# Side-chain changes in a minibinder against proteasome activator complex subunit 3

The target was proteasome activator complex subunit 3.

Target sequence: MPTAVVTSSVDYFLSRGNVQVRTVEGEAASFLDQISRYFVSRARLVTKVAKYPHVEDYRRAILDMDEKQFINIRLVLTEMRNHFATLHDMITKNLEKIKTPRSSNIEHMY

Starting binder sequence: PRKDLRDKLKSVVRKAKKYVKKFMKILDIFDIIALIFASSSSSDDDDDDDDDDDDDVDDLKKEIAQTKRKSDRLLKKAEKLEKLL

Backbone model:
Amino acid sequence: MPTAVVTSSVDYFLSRGNVQVRTVEGEAASFLDQISRYFVSRARLVTKVAKYPHVEDYRRAILDMDEKQFINIRLVLTEMRNHFATLHDMITKNLEKIKTPRSSNIEHMY
Amino acid sequence: PRKDLRDKLKSVVRKAKKYVKKFMKILDIFDIIALIFASSSSSDDDDDDDDDDDDDVDDLKKEIAQTKRKSDRLLKKAEKLEKLL
């Protein structure tokens, strides 16, 4: 019956969407924690540079930390854009399904 | 049955909205980190014109801006879907 078929198709998309959202929420929380630690560690090094301005190792450590974080945020940005594309597709497809009076058949959708 | 499916879809959409809003805040942090890196690189002072490092920073800034626009469009679509439910 159309109701049973619609329910099964929507449940499939909702299952994919819910898993994807939980995955990206976990990754976002992990990144925010990492970023908090970066800023705290950086502030400690800035304090050491101010206190010991002739110790090049402290200044070098800031530069190394900033470069590593720059590389890392580029990787994170790429991953988050991929998650956005997945979420955008799921939301768009579900929006079209709600607007379309198709309760009886599954059509090809990408 | 249809009410249950509608409620499940609302839940997924609300969660997606929370994520998009959180990521938009993360993108602001990315802007800060890009600025920090640009400052760190320029302290070695390019007499100007070796701008390969600046190109990398500019590329990241463009990617961040593009991603912010996509995030805003995604949030608007999610809000539209939520209103239909």

All structures and binding outcomes described here were computed predictions, not measurements.

## Leu74Ala

Leu74Ala was predicted to hurt binding, so the starting design remained the reference, the best design so far. In the binder's second helix, Leu74 had packed against target Phe84, Leu87, His88 and Ile91. With alanine the binder could not be placed reliably, perhaps because a methyl group covered too little of this patch.

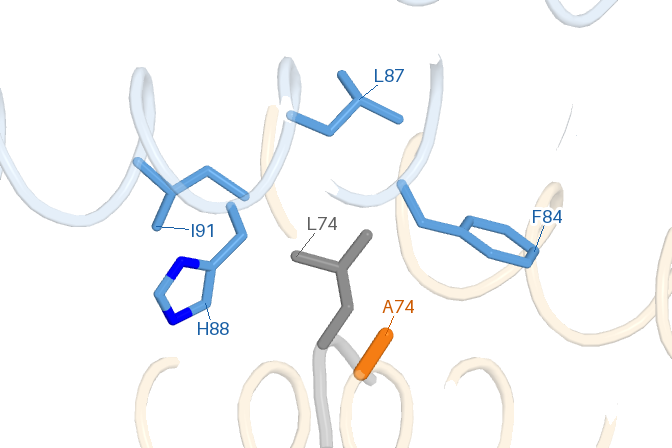
Leu74Ala, with the old side chain in gray, the new in orange, and target Phe84, Leu87, His88 and Ile91 in blue. Throughout, dashed lines are the polar contacts of just the one model drawn; a bond that most other predictions lack is treated as absent in the text.

## Ala34Trp

With Ala34Trp, predicted binding was greatly diminished, and the change was dropped. Ala34, in the binder's first helix, had made no consistent target contact, and the variant yielded no dependable complex. There may have been no room for an indole ring.

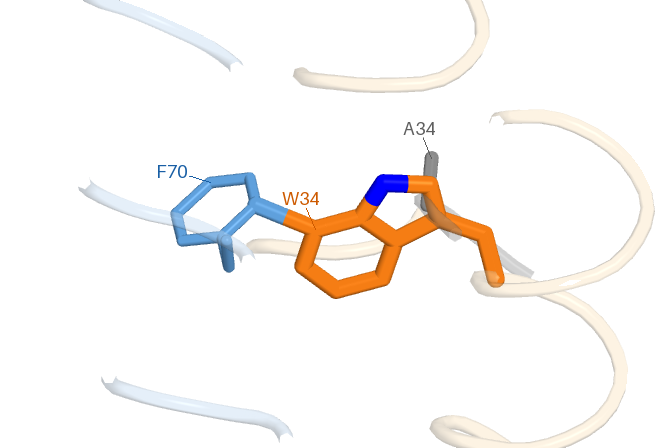
Ala34Trp beside target Phe70.

## Leu5His/Leu74Ile

The Leu5His/Leu74Ile variant was a much stronger predicted binder and became the reference. In the first helix, Leu5 had contacted target Thr7 and Val10, whereas His5 only grazed target Tyr110. Ile74 kept target Phe84 and His88 but gave up Leu87 and Ile91. Elsewhere, binder Ile33 gained target Phe39, and binder Phe37 gained target Gln69 and Ile73. The helices may have seated better, but neither change could be credited alone.

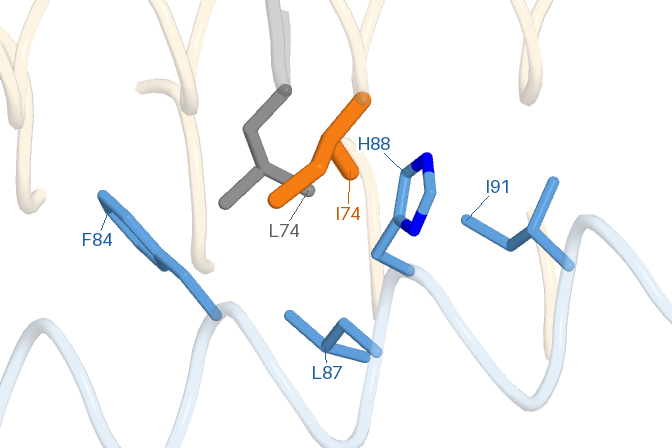
Leu74Ile with target Phe84, Leu87, His88 and Ile91.

## Leu81Met

Leu81Met appeared to hurt modelled binding and was not kept. Near the end of the second helix, methionine retained leucine's contacts with target Asn94, Leu95 and Ile98 but lost Ile91. Branched leucine probably filled this hydrophobic site better.

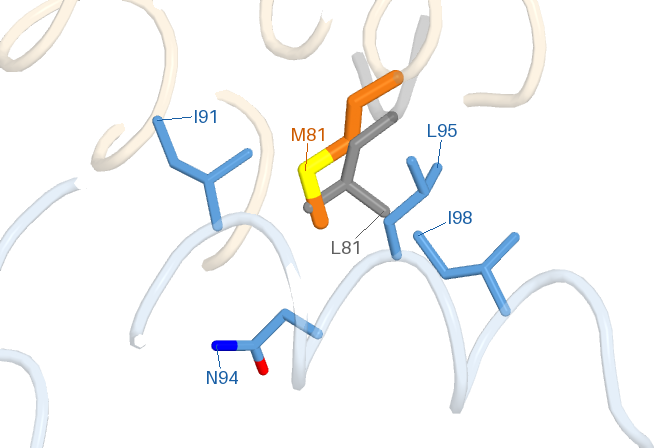
Leu81Met with target Ile91, Asn94, Leu95 and Ile98.

## Ile74Met

With Ile74Met, predicted binding was diminished, and isoleucine stayed. Methionine added target Leu87 and Ile91 to Phe84 and His88, but binder Ile33 and Phe37 lost their recently gained contacts. Longer reach here may have cost packing farther along the interface.

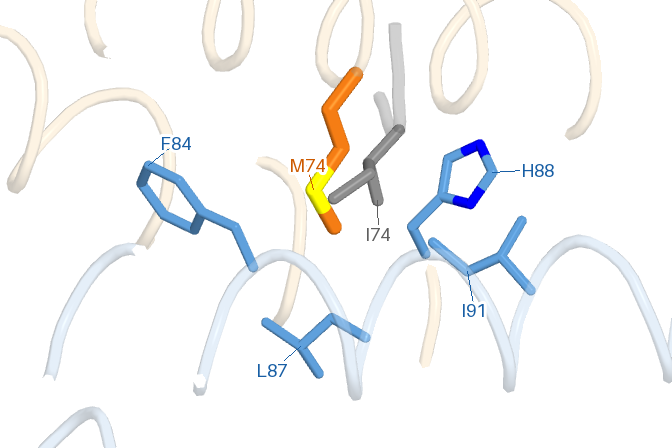
Ile74Met with target Phe84, Leu87, His88 and Ile91.

## Ile36Leu

The Ile36Leu variant was predicted to bind about as well as the reference and was not adopted. Both isomers lay against target Phe39 and Arg42 from the first helix, suggesting that branching mattered little here.

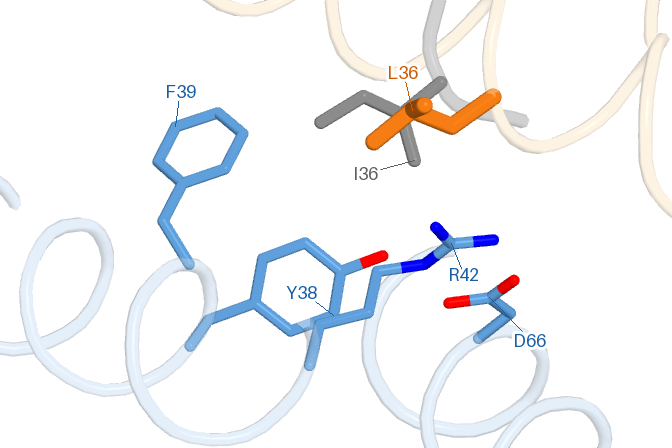
Ile36Leu with target Tyr38, Phe39, Arg42 and Asp66.

## Arg2Lys/Lys18Arg

Arg2Lys/Lys18Arg seemed neutral for predicted binding, and the reference stood. Both first-helix changes conserved charge. Binder position 2 lost its contact with target Ile106, apparently at little cost, and neither residue at position 18 engaged the target consistently.

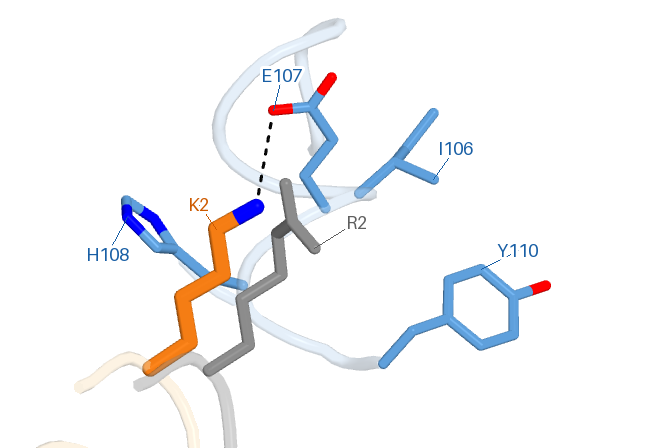
Arg2Lys with target Ile106, Glu107, His108 and Tyr110.

## Val57Tyr/Glu63Leu

With Val57Tyr/Glu63Leu, computed binding was diminished, and both second-helix changes were dropped. Tyr57 rested on target Phe70, which valine had only brushed. Leu63 contacted target Leu77 and Arg81 but could not form glutamate's salt bridges to Arg74 and Arg81. Lost charge pairing was a plausible cause, although it was not isolated.

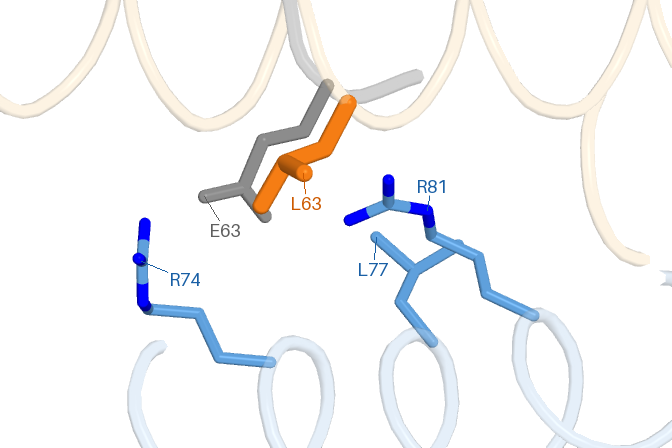
Glu63Leu with target Arg74, Leu77 and Arg81.

## Lys80Met

The Lys80Met variant was a roughly equivalent predicted binder and was not carried forward. Methionine kept this second-helix position's contact with target Leu95 and removed a positive charge near target Lys99. Any repulsion relieved was probably minor or offset by shifts in first-helix contacts.

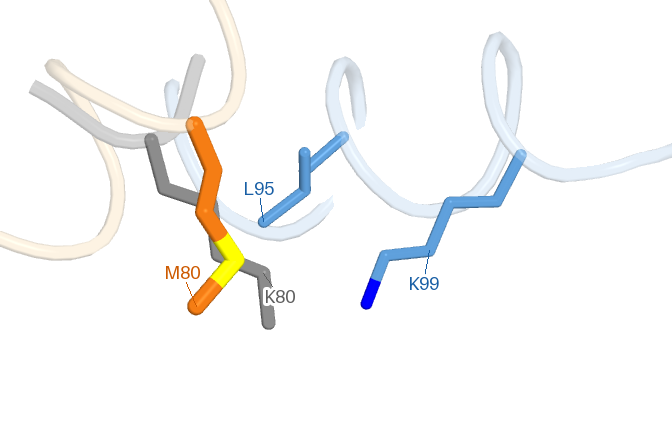
Lys80Met with target Leu95 and Lys99.

## Leu27Asn

Leu27Asn was predicted to hurt binding severely and was discarded. Leu27, in the first helix, had packed against target Met80, and with asparagine no well-defined complex emerged. Burying a polar amide against this nonpolar surface was probably costly.

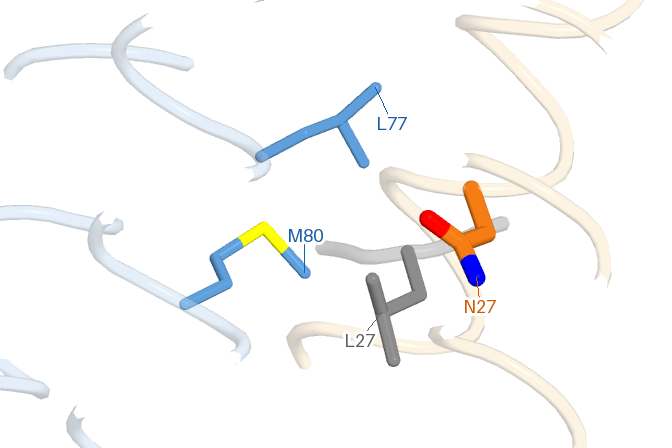
Leu27Asn with target Leu77 and Met80.

## Arg6Met

With Arg6Met, predicted binding was preserved, leaving the reference unchanged. Early in the first helix, arginine had lacked a stable partner, while methionine reached Met109 near the target's C-terminus. That contact seemed to add little.

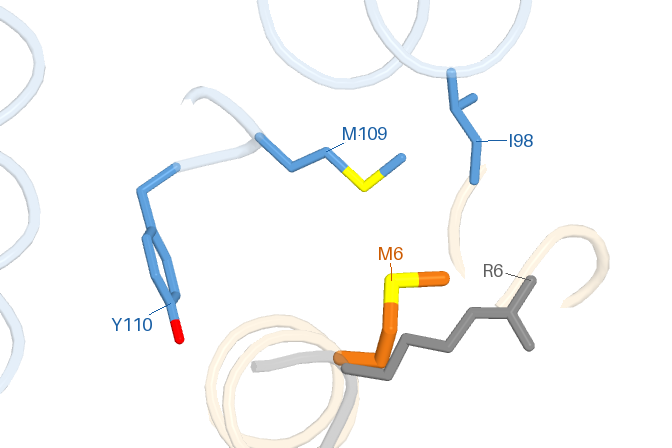
Arg6Met with target Ile98, Met109 and Tyr110.

## Phe23Met

The Phe23Met variant was a stronger predicted binder and became the reference. At this first-helix position, methionine kept target Met80 and Phe84 and lost Val24, while binder Thr67 gained target Leu77. A flexible side chain may have fitted more easily than a rigid ring.

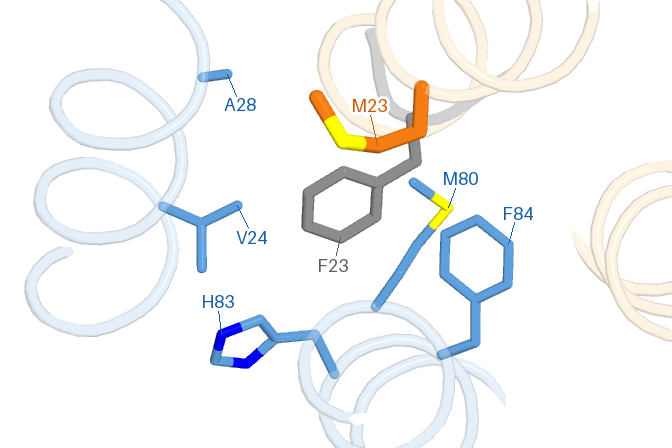
Phe23Met with target Val24, Ala28, Met80, His83 and Phe84.

## Ile26Thr

Ile26Thr appeared to weaken modelled binding and was not kept. Isoleucine had packed from the first helix against target Leu32, whereas threonine only skimmed target Met80. The smaller, polar side chain presumably covered this hydrophobic surface less well.

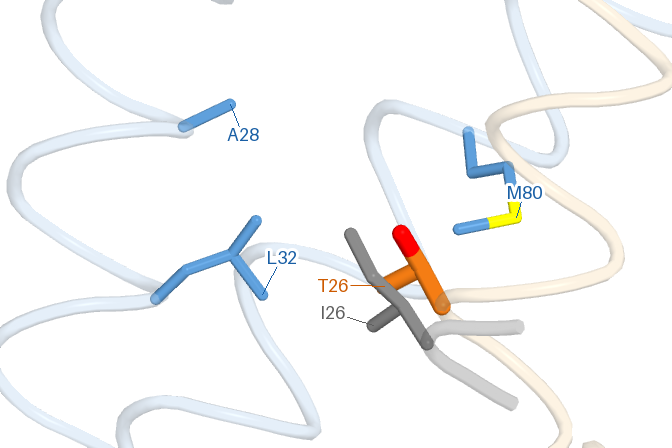
Ile26Thr with target Ala28, Leu32 and Met80.

## Phe37Trp

With Phe37Trp, computed binding was about unchanged, and phenylalanine stayed. Tryptophan retained the first helix's contacts with target Asp66, Gln69, Phe70 and Ile73 and added hydrogen bonds to Tyr38 and Asp66. These may only have compensated for bonds otherwise made with water.

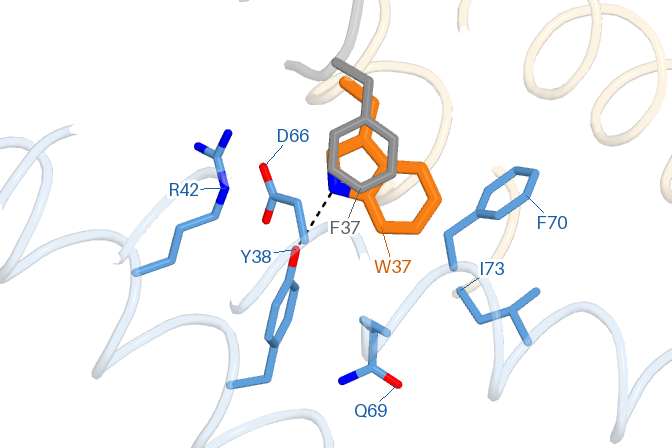
Phe37Trp with target Tyr38, Asp66, Gln69, Phe70 and Ile73.

## Ile26Thr/Ile74Leu

The Ile26Thr/Ile74Leu variant was a weaker predicted binder and was set aside. Binder position 26 traded target Leu32 for Phe31. Leu74 added target Leu87, while binder Phe37 lost target Gln69 and Ile73, as it had with Ile74Met. Because Ile26Thr had been unfavorable alone, leucine's share remained uncertain.

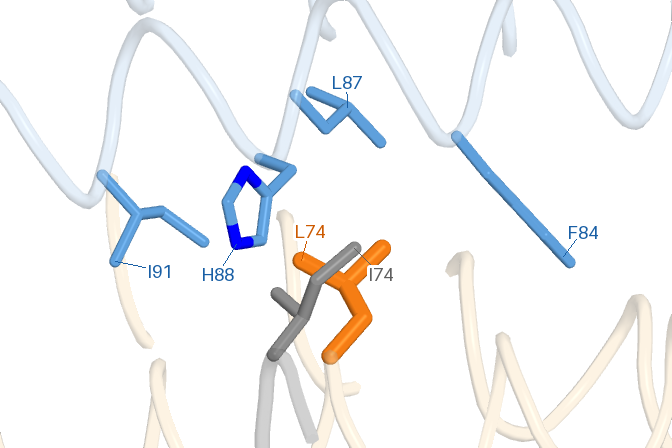
Ile74Leu with target Phe84, Leu87, His88 and Ile91.

## Arg73Ser/Ile74Tyr

Arg73Ser/Ile74Tyr was predicted to hurt binding greatly and was dropped. Neither residue at binder position 73 held a target contact. Tyr74 kept target His88 but lost Phe84, and binder Lys77 lost its hydrogen bond to target Thr92. The bulky ring may have displaced the helix, though an effect of serine could not be excluded.

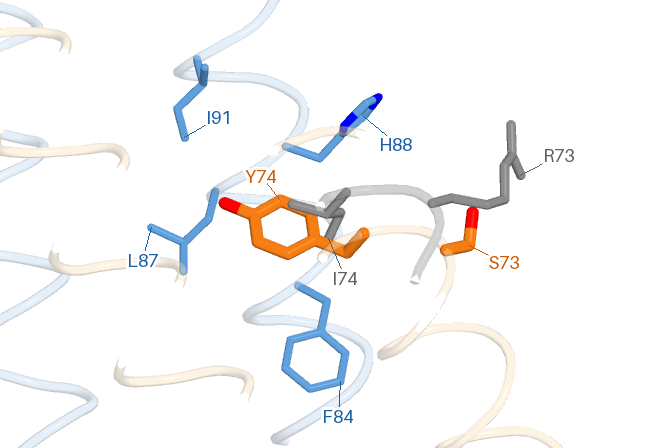
Arg73Ser/Ile74Tyr with target Phe84, Leu87, His88 and Ile91.

## Phe37Asp

With Phe37Asp, predicted binding was sharply diminished, and the reference stood. The ring had lain against target Asp66, Gln69, Phe70 and Ile73, and without it no reliable binding arrangement was found. Aspartate probably both sacrificed packing and repelled target Asp66.

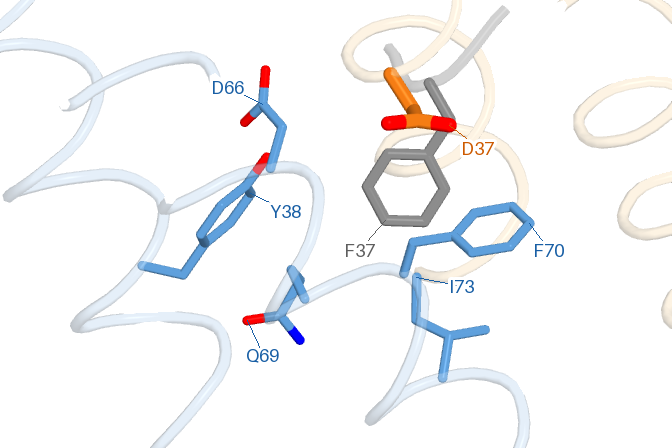
Phe37Asp with target Tyr38, Asp66, Gln69, Phe70 and Ile73.

## Phe30Tyr

The Phe30Tyr variant was a stronger predicted binder and became the reference. In the first helix, tyrosine kept target Ile73, Val76 and Leu77 and exchanged Phe31 for Ile35. Binder Asp44 gained a salt bridge to target Arg59, while binder Thr67 lost target Leu77. No hydrogen bond from the hydroxyl to the target appeared, so the benefit may have come from repositioning.

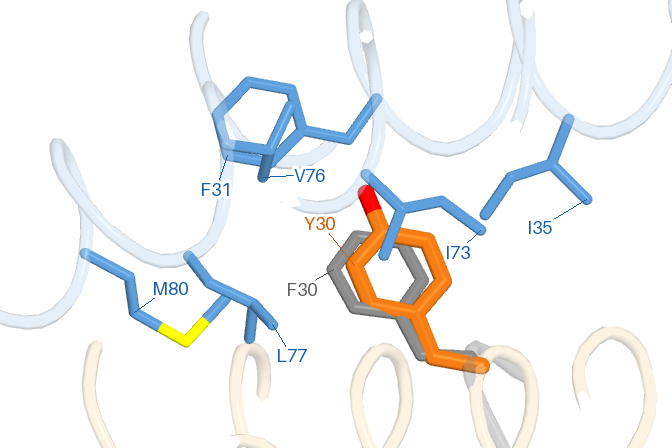
Phe30Tyr with target Phe31, Ile35, Ile73, Val76, Leu77 and Met80.

## Leu5His/Phe23Met/Phe30Tyr/Leu74Ile

The best design overall carried Leu5His/Phe23Met/Phe30Tyr/Leu74Ile. It had a confidently modelled interface and was predicted to bind far better than the starting design.

Final binder sequence: PRKDHRDKLKSVVRKAKKYVKKMMKILDIYDIIALIFASSSSSDDDDDDDDDDDDDVDDLKKEIAQTKRKSDRILKKAEKLEKLL

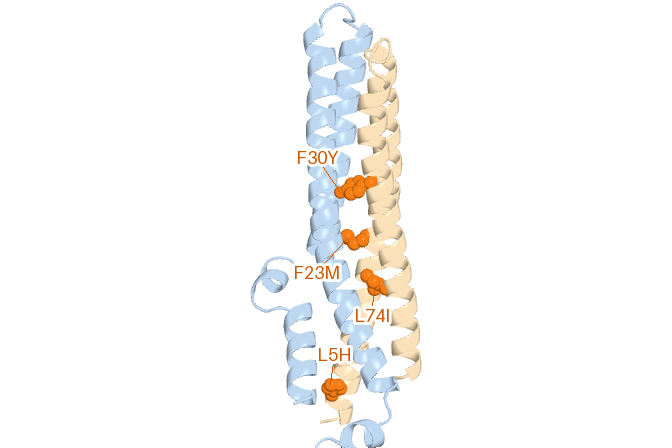
The final complex, with the target in pale blue, the binder in pale orange and the changed side chains as orange spheres.

The predictions favored a largely hydrophobic face spanning both binder helices. On the first, this meant flexible Met23 against target Met80 and Phe84, aliphatic Ile26 and Leu27 against target Leu32 and Met80, and Tyr30 against target Ile35, Ile73, Val76 and Leu77. Binder position 37 accepted either phenylalanine or tryptophan beside target Phe70. On the second helix, they favored Ile74 against target Phe84 and His88, and Leu81 against target Ile91, Leu95 and Ile98. Paired changes gave less direct support for binder His5, and for acidic binder Glu63 facing target Arg74 and Arg81.

The predictions disfavored small polar or acidic replacements at binder positions 26, 27 and 37, tryptophan at 34, methionine at 81, and alanine, methionine or probably tyrosine at 74. The changes tried at binder positions 2, 6, 18, 36 and 80 made little difference, and extra contacts alone did not ensure stronger predicted binding.